# Editing a nanobody against a bacterial ABM domain-containing protein

Target, a bacterial ABM domain-containing protein: MALMAIAVPILPGKTEQWKRFVDELNGPRRAEFEESRCCLGVHERAFLQTSPHGDMVIVTLEGPNPEEAFRQFGTGTDDFTRWFVQQVKEIHGMDLSQPALWSMPTLEVDSAQKIEKKAA

Starting nanobody: QVQLQESGGGLVQAGDSLRLSCTTSGSLSSFMLVGWFRQAPGEEREFGASISIRGRTRYADSVKGRFTISRDNAKNTVYLQMNSLKAEDTAVYYCAARPRNSRGPPDYYDYWGQGTQVTVSS

This is the structural model for those sequences.
């Protein structure tokens, strides 16, 4: 099991849209959301962090390969995937259908185990 | 008392096709995922493919493009179509199922079949 965390800023004025998006994931689209992440083998959580200087979402992904799961969030032609990708684009300015455009967060320190860094 | 029964294994030559079936004792709609895993002699069991209750599929890189998973709810059966078989596909193939209410880790499967042998000769 591994854990990945990514910080995803909310574009100015989009926090209320993000809350409605979450309401969909907790309500009418809950079953689709659960099925999608189950199929990808990942347990997803999203946290809202508000501040006077901007709001952001902290996403955690837990599973055997959370980075690969994240790269697959935008792959699919089903209605749920298209809706999810469009919402993320409008709220965050991030295009999940183009995963090669991002670098993944790196784990730099872990209090329970030593982190071996690869040679540069 | 969920039971999974694999069938369709056998001996084939490299380049051949083979279709495996996994029949469930209960309704297929009670499972969030049904998957195929395989274990070669002396190897750890590895993921091959899965299909969700709504038809979403996932494949291991080693089989992507050659294997196709599908489901037939009326027959309570999940299929693995294996094309362009290679010697390295030789393994015992296991059907596994994850119920909708599973509490295990994200890739955990609660129920397993007994396996069916697939042997690909060169």
């Amino acid at each position: 099991m591994a854990l990945m965390a990514i910080a995803v800023p909310i574009l100015p004025g989009k926090t209320e849209q993000w809350k409605r998006f979450v309401d969909e994931l907790n309500g009418p689209r809950r079953a689709e959301f659960e099925e999608s992440r189950c199929c990808l083998g990942v347990h997803e959580r999203a946290f809202l962090q508000t501040s006077p200087h901007g709001d952001m979402v902290i996403v955690t992904l837990e599973g055997p390969n959370p980075e690969e799961a994240f790269r697959q969030f935008g792959t699919g032609t089903d209605d749920f995937t298209r809706w999810f990708v469009q919402q993320v684009k409008e709220i965050h300015g991030m295009d999940l259908s183009q995963p090669a455009l991002w670098s993944m967060p790196t784990l730099e320190v872990d209090s329970a185990q030593k982190i071996e860094k690869k040679a540069a | 008392q969920v039971q999974l029964q694999e069938s369709g294994g056998g001996l084939v030559q490299a380049g051949d096709s083979l279709r495996l079936s996994c029949t469930t004792s209960g309704s297929l709609s009670s499972f969030m995922l049904v998957g195929w895993f395989r274990q070669a002699p002396g190897e750890e069991r590895e993921f091959g493919a899965s299909i969700s209750i709504r038809g979403r599929t996932r494949y291991a890189d080693s089989v992507k493009g050659r294997f196709t998973i599908s489901r037939d709810n009326a027959k309570n059966t999940v299929y693995l179509q294996m094309n362009s078989l290679k010697a390295e596909d030789t393994a015992v193939y296991y059907c596994a199922a994850r119920p909708r209410n599973s509490r295990g880790p994200p890739d955990y499967y609660d129920y397993w079949g007994q396996g069916t042998q697939v042997t690909v000769s060169s």

All structures here are computed, and the binding effects estimated from them have not been tested in the lab.

## Step 1: L33->I, R54->Y and T57->F

In the starting nanobody, L33 of CDR1 rests against target C38 and C39. In CDR2, R54 contacts target E35 and forms a salt bridge with E32, while T57 grazes target C39. Together, the edits are predicted to diminish binding sharply. The variant has no reliable modeled position, so contacts cannot show which edit is responsible.

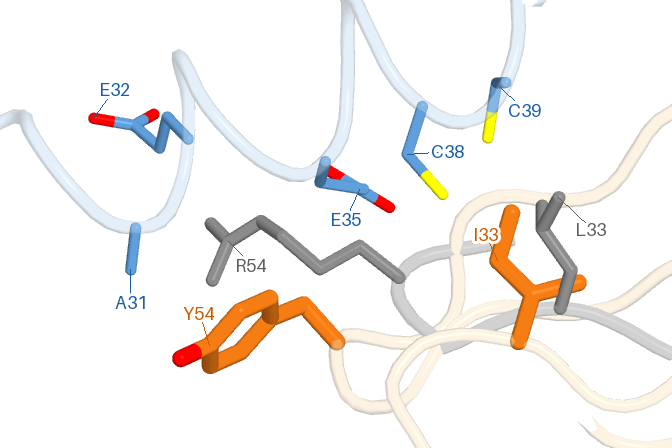
R54->Y and L33->I near target E32, E35, C38 and C39, with old side chains gray, new ones orange and target residues blue. Dashes in these pictures mark polar contacts in a single prediction; the text goes by what most predictions agree on, which may be fewer bonds.

## Step 2: M32->L, L33->W and P105->I

M32 in CDR1 lies against target E35 and C38, its neighbor L33 covers target C38 and C39, and P105 in CDR3 brushes target M1. Computed binding goes far down. The complex cannot be modeled with confidence; tryptophan may be too bulky beside the cysteines, but its effect is not isolated.

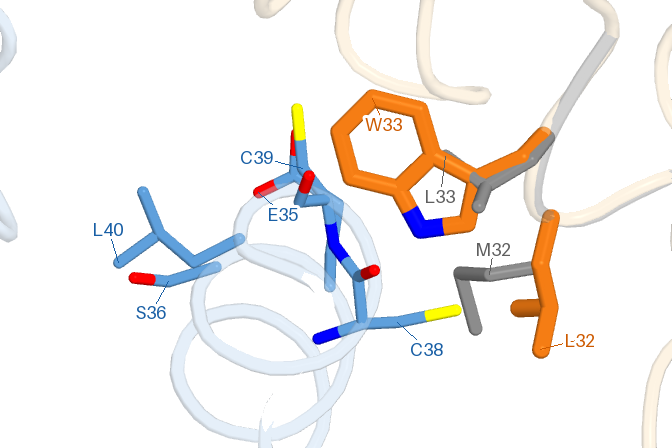
L33->W and M32->L, laid onto the earlier pose, near target E35, C38 and C39.

## Step 3: R54->S

This edit shortens the CDR2 arginine that contacts target E35 and pairs with E32. Predicted affinity rises, making the variant the running best. S54 hydrogen-bonds to target E35 through both backbone and side chain, and binder I53 gains contact with that glutamate. Close hydrogen bonds to the carboxylate probably offer more than a salt bridge from a long, flexible side chain.

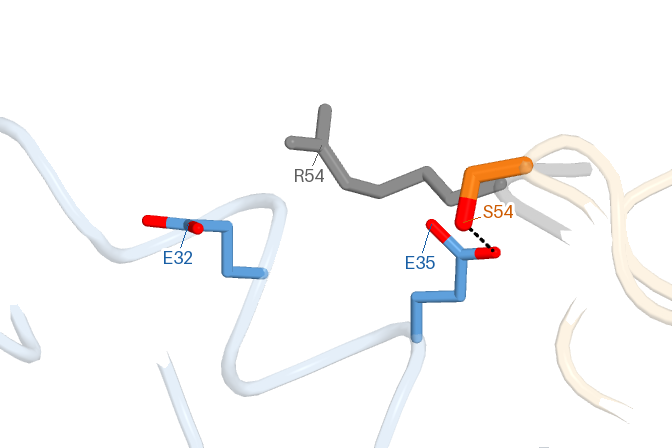
R54->S beside target E32 and E35.

## Step 4: M32->R and R56->M

Binder M32 touches target E35 and C38, while R56 in CDR2 runs along target E35, S36 and C39 and forms a salt bridge with D78. The variant scores far below the running best. Its placement is uncertain, and this step alone cannot separate the edits.

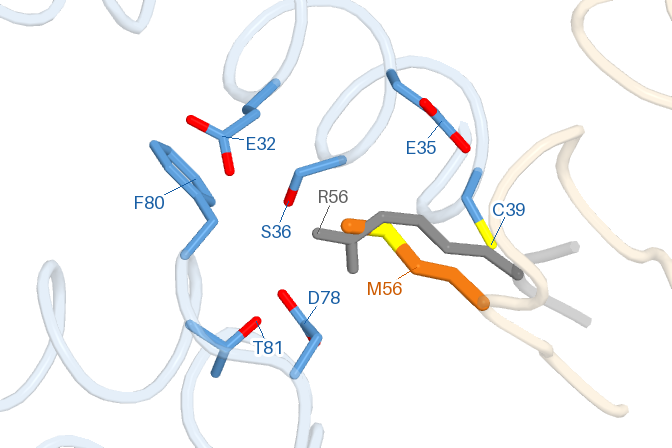
R56->M among target E35, S36, C39 and D78.

## Step 5: R58->S

R58 in CDR2 leans on target C39 and L40 and hydrogen-bonds to the C39 backbone. With serine there, the nanobody is predicted to bind worse. S58 only skims target C39, suggesting that it is too short to replace the arginine's contacts in this design.

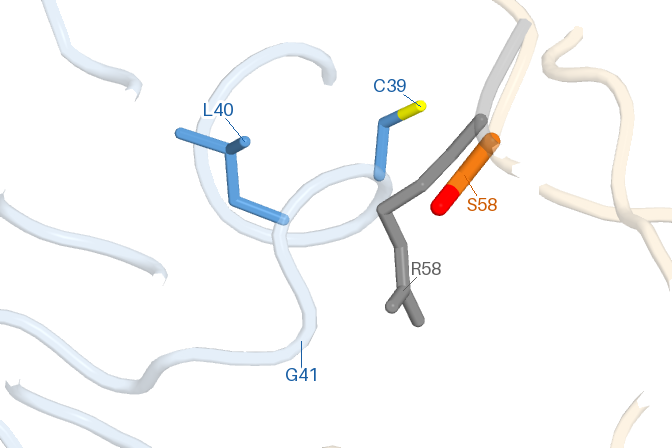
R58->S near target C39, L40 and G41.

## Step 6: N101->R

N101 in CDR3 has no lasting contact with the target. Computed binding is essentially unchanged by arginine, and the edit is not kept. Binder I53 gains a backbone hydrogen bond to target E35, but R101 finds no steady partner, which likely explains the indifference.

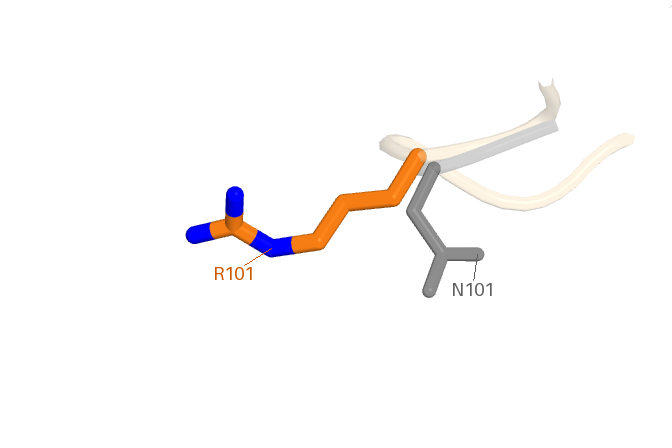
N101->R, with no target residue close enough to draw.

## Step 7: R56->M and D107->G

Binder R56 spans target E35, S36 and C39 and pairs with D78; D107 in CDR3 sits against target P64. The edits are predicted to boost binding, and both join S54 in the running best.

M56 gives up the salt bridge but touches the same residues, while G107 only brushes target G41 and P64. Binder S52 gains contact with target C39, and binder R58 reaches target Q72 and the L40 backbone, though binder P106 leaves target G41. Methionine may suit the nonpolar surface at C39, and glycine may let the loops settle, but neither edit is tested alone.

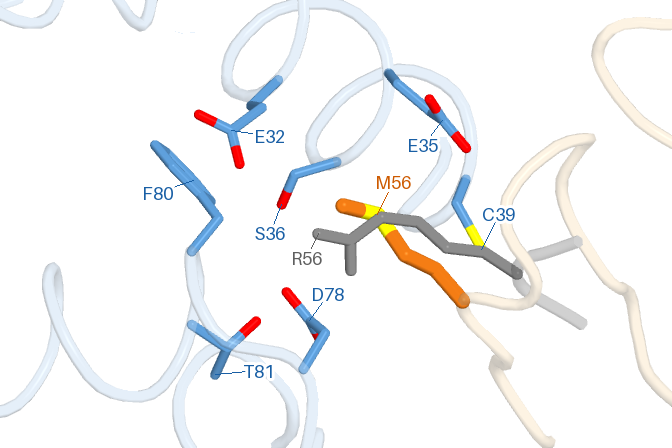
R56->M beside target E35, S36, C39, D78 and F80.

## Step 8: I53->R, N101->E and G107->D

I53 in CDR2 grazes target E35, binder N101 has no steady partner, and binder G107 lightly touches target G41 and P64. Predicted affinity falls steeply. R53 forms a salt bridge with target E35 and D107 returns to target P64, but binder R58 loses target Q72, and framework D61 loses its salt bridge with target R71. The added acidic groups may shift the nanobody on this glutamate-rich surface, although the cause is not isolated.

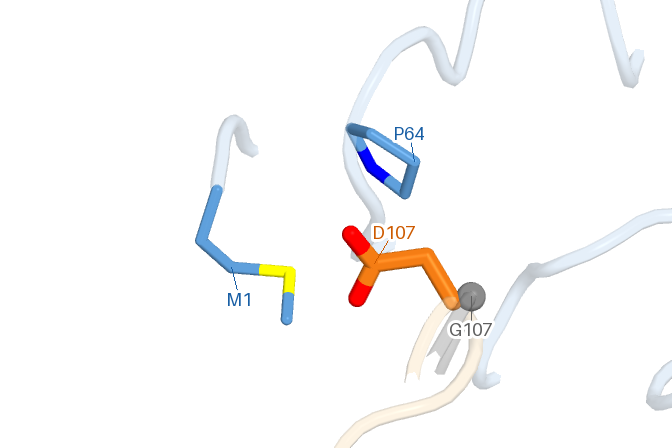
G107->D near target M1 and P64.

## Step 9: M32->R and R58->S

Binder M32 contacts target E35 and C38. Binder R58 lies against target C39, L40 and Q72, hydrogen-bonding to the backbone of C39 and L40. The variant is predicted to bind much worse. R32 retains only target C38; S58 still touches target C39 and L40 and hydrogen-bonds to Q72. Binder M56 gains target E32 and F80, while binder S52 loses target C39. The lost packing and backbone bonds plausibly outweigh the gains.

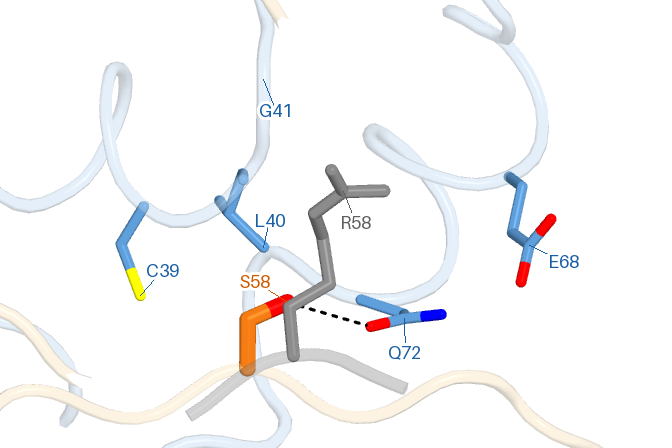
R58->S among target C39, L40 and Q72.

## Step 10: M32->R, I53->R and R58->S

Binder M32, on target E35 and C38, and binder R58, on target C39, L40 and Q72, now change along with binder I53, which skims target E35. Computed binding goes down. R32 and S58 make the same contacts as in step 9, and R53 hardly reaches target E35. The smaller loss suggests that I53->R helps here, though its contacts do not explain how.

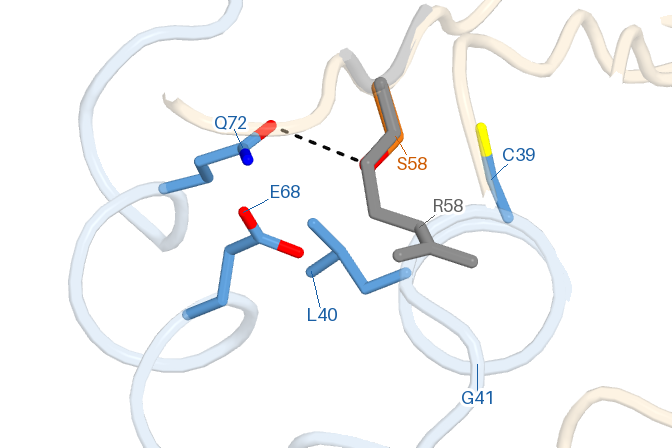
R58->S with target C39, L40, E68 and Q72.

## Step 11: R58->S

Serine alone replaces the binder arginine that holds the backbone of target C39 and L40 and touches Q72. This variant scores far below the running best. No dependable complex emerges, which fits the arginine acting as an anchor in this sequence.

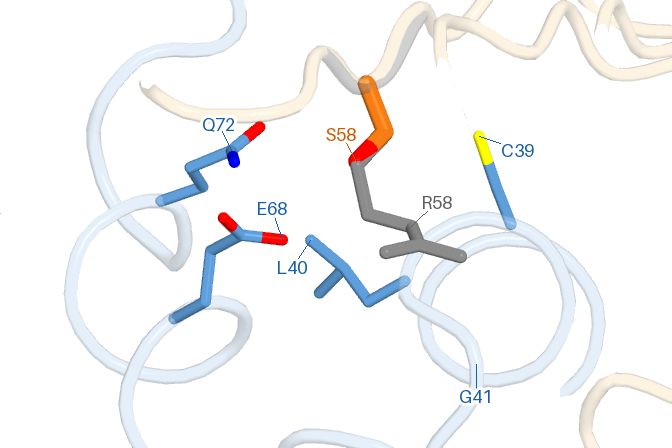
R58->S, laid onto the earlier pose, near target C39, L40 and Q72.

## Step 12: M32->R

The only edit is to the CDR1 methionine lying against target E35 and C38. It is predicted to diminish binding greatly. R32 keeps target C38 but loses E35 despite their opposite charges. Binder I53 gains a backbone hydrogen bond to target E35, and binder M56 reaches target F80, without making up the loss. The site seems to prefer methionine's uncharged packing.

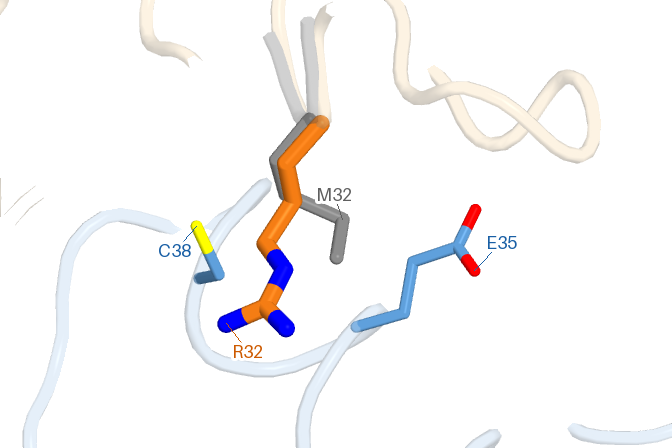
M32->R beside target E35 and C38.

## Step 13: R58->S and N101->R

Binder R58 engages target C39, L40 and Q72, whereas binder N101 makes no stable contact. Predicted affinity falls a long way, and the variant cannot be placed reliably. R58->S is the likelier cause, since it does similar damage alone and N101->R is neutral in step 6.

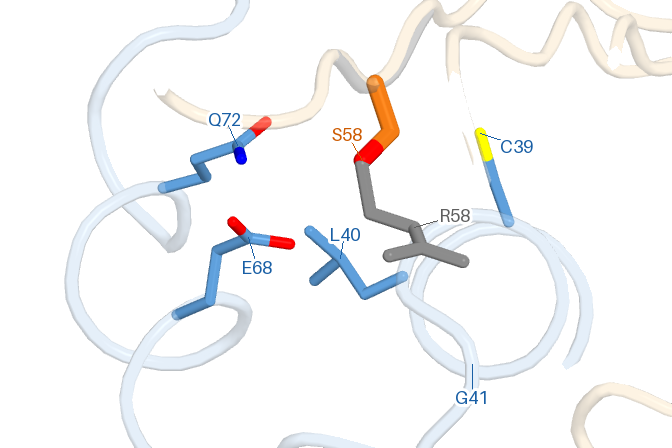
R58->S, superposed on the earlier pose, beside target C39, L40 and Q72.

## Step 14: M32->R and I53->R

Arginines replace binder M32, which meets target E35 and C38, and binder I53, at the fringe of target E35. The nanobody is predicted to bind worse. R32 holds only target C38, and R53 just brushes target E35. The loss is milder than with M32->R alone, again suggesting a benefit from R53 that its contacts leave unexplained.

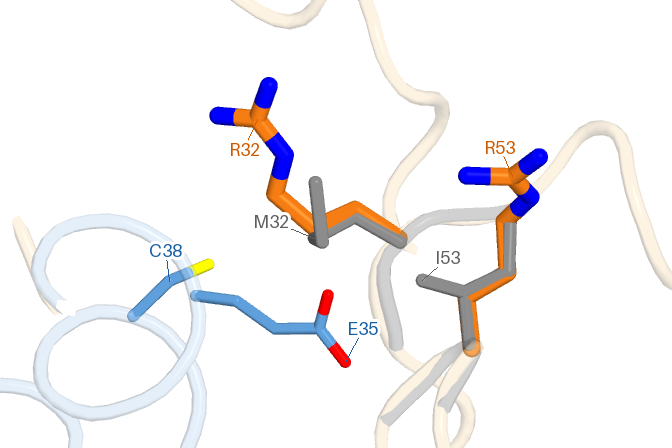
M32->R and I53->R near target E35 and C38.

## Step 15: F31->L, I53->R and R58->S

F31 in CDR1 has no steady target contact, binder I53 grazes target E35, and binder R58 grips target C39, L40 and Q72. Computed binding goes up, and all three edits enter the running best.

L31 also lacks a steady partner, R53 hydrogen-bonds to target E35 through its backbone, and S58 rests on target C39 and L40 while hydrogen-bonding to Q72. Binder M32 loses target C38. Because R58->S alone is harmful, the gain appears to depend on F31->L, I53->R or both, perhaps through a change in loop shape.

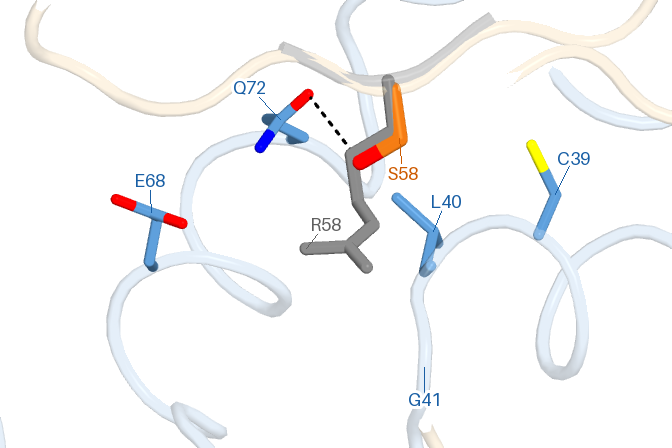
R58->S alongside target C39, L40, G41 and Q72.

## Step 16: L33->R and T57->Y

Binder L33 covers target C38 and C39, and binder T57 lightly touches target C39. The edits are predicted to diminish binding severely, leaving no trustworthy placement. A charge against the cysteines is a plausible cause, but the bulky tyrosine could also contribute.

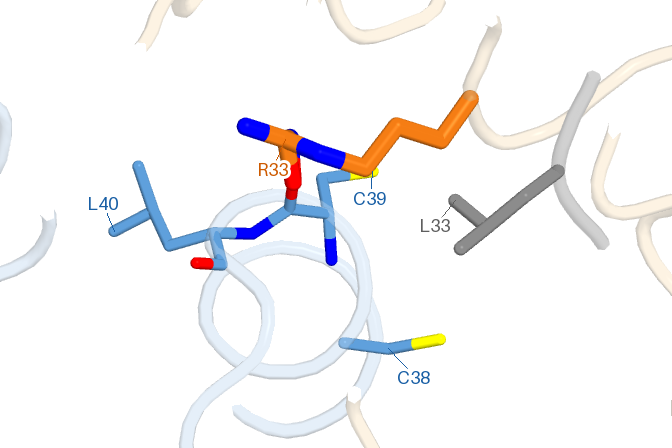
L33->R near target C38, C39 and L40.

## The resulting design

The best design overall comes from step 15 and carries F31->L, I53->R, R54->S, R56->M, R58->S and D107->G. It is predicted to bind far better than the starting nanobody, with a confidently modeled interface.

Final nanobody: QVQLQESGGGLVQAGDSLRLSCTTSGSLSSLMLVGWFRQAPGEEREFGASISRSGMTSYADSVKGRFTISRDNAKNTVYLQMNSLKAEDTAVYYCAARPRNSRGPPGYYDYWGQGTQVTVSS

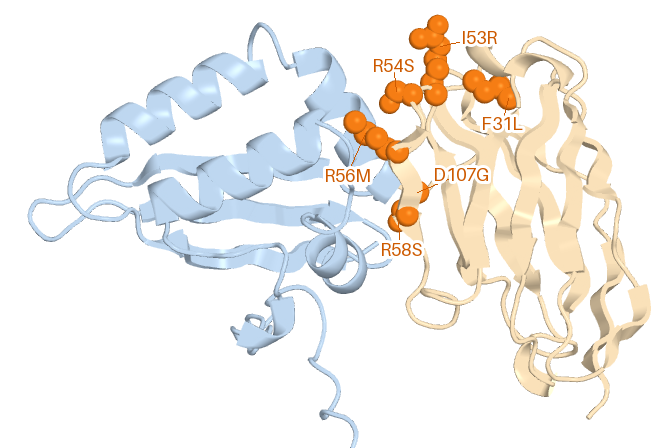
The final complex, with the target pale blue, the binder pale orange and side chains that differ from the start as orange spheres.

## What the predictions favor

The modeled interface centers on the target helix bearing E35, C38, C39 and L40. Around target E35, the predictions favor close hydrogen bonds from binder S52, S54 and the backbone at position 53; serine does better than a salt-bridging arginine at 54. Along the helix they favor uncharged, nonpolar side chains: binder M32 on target E35, binder L33 on the cysteines, and binder M56 reaching from the helix to target D78 and F80.

Binder position 58 depends on context. Arginine, bonding to the target backbone, is preferred when nothing else changes, while serine, bonding to target Q72, is part of a gain only alongside binder L31 and R53. At the edges, binder Y59 and D61 meet target Q72 and R71 respectively, and binder P105 and P106 cover target M1, V42 and H43.

The predictions argue against arginine at binder position 32 and against shortening position 58 on its own. More tentatively, since these edits come only in combinations, they favor keeping binder L33, avoiding aromatic residues at 57 and leaving acidic side chains out of 101 and 107.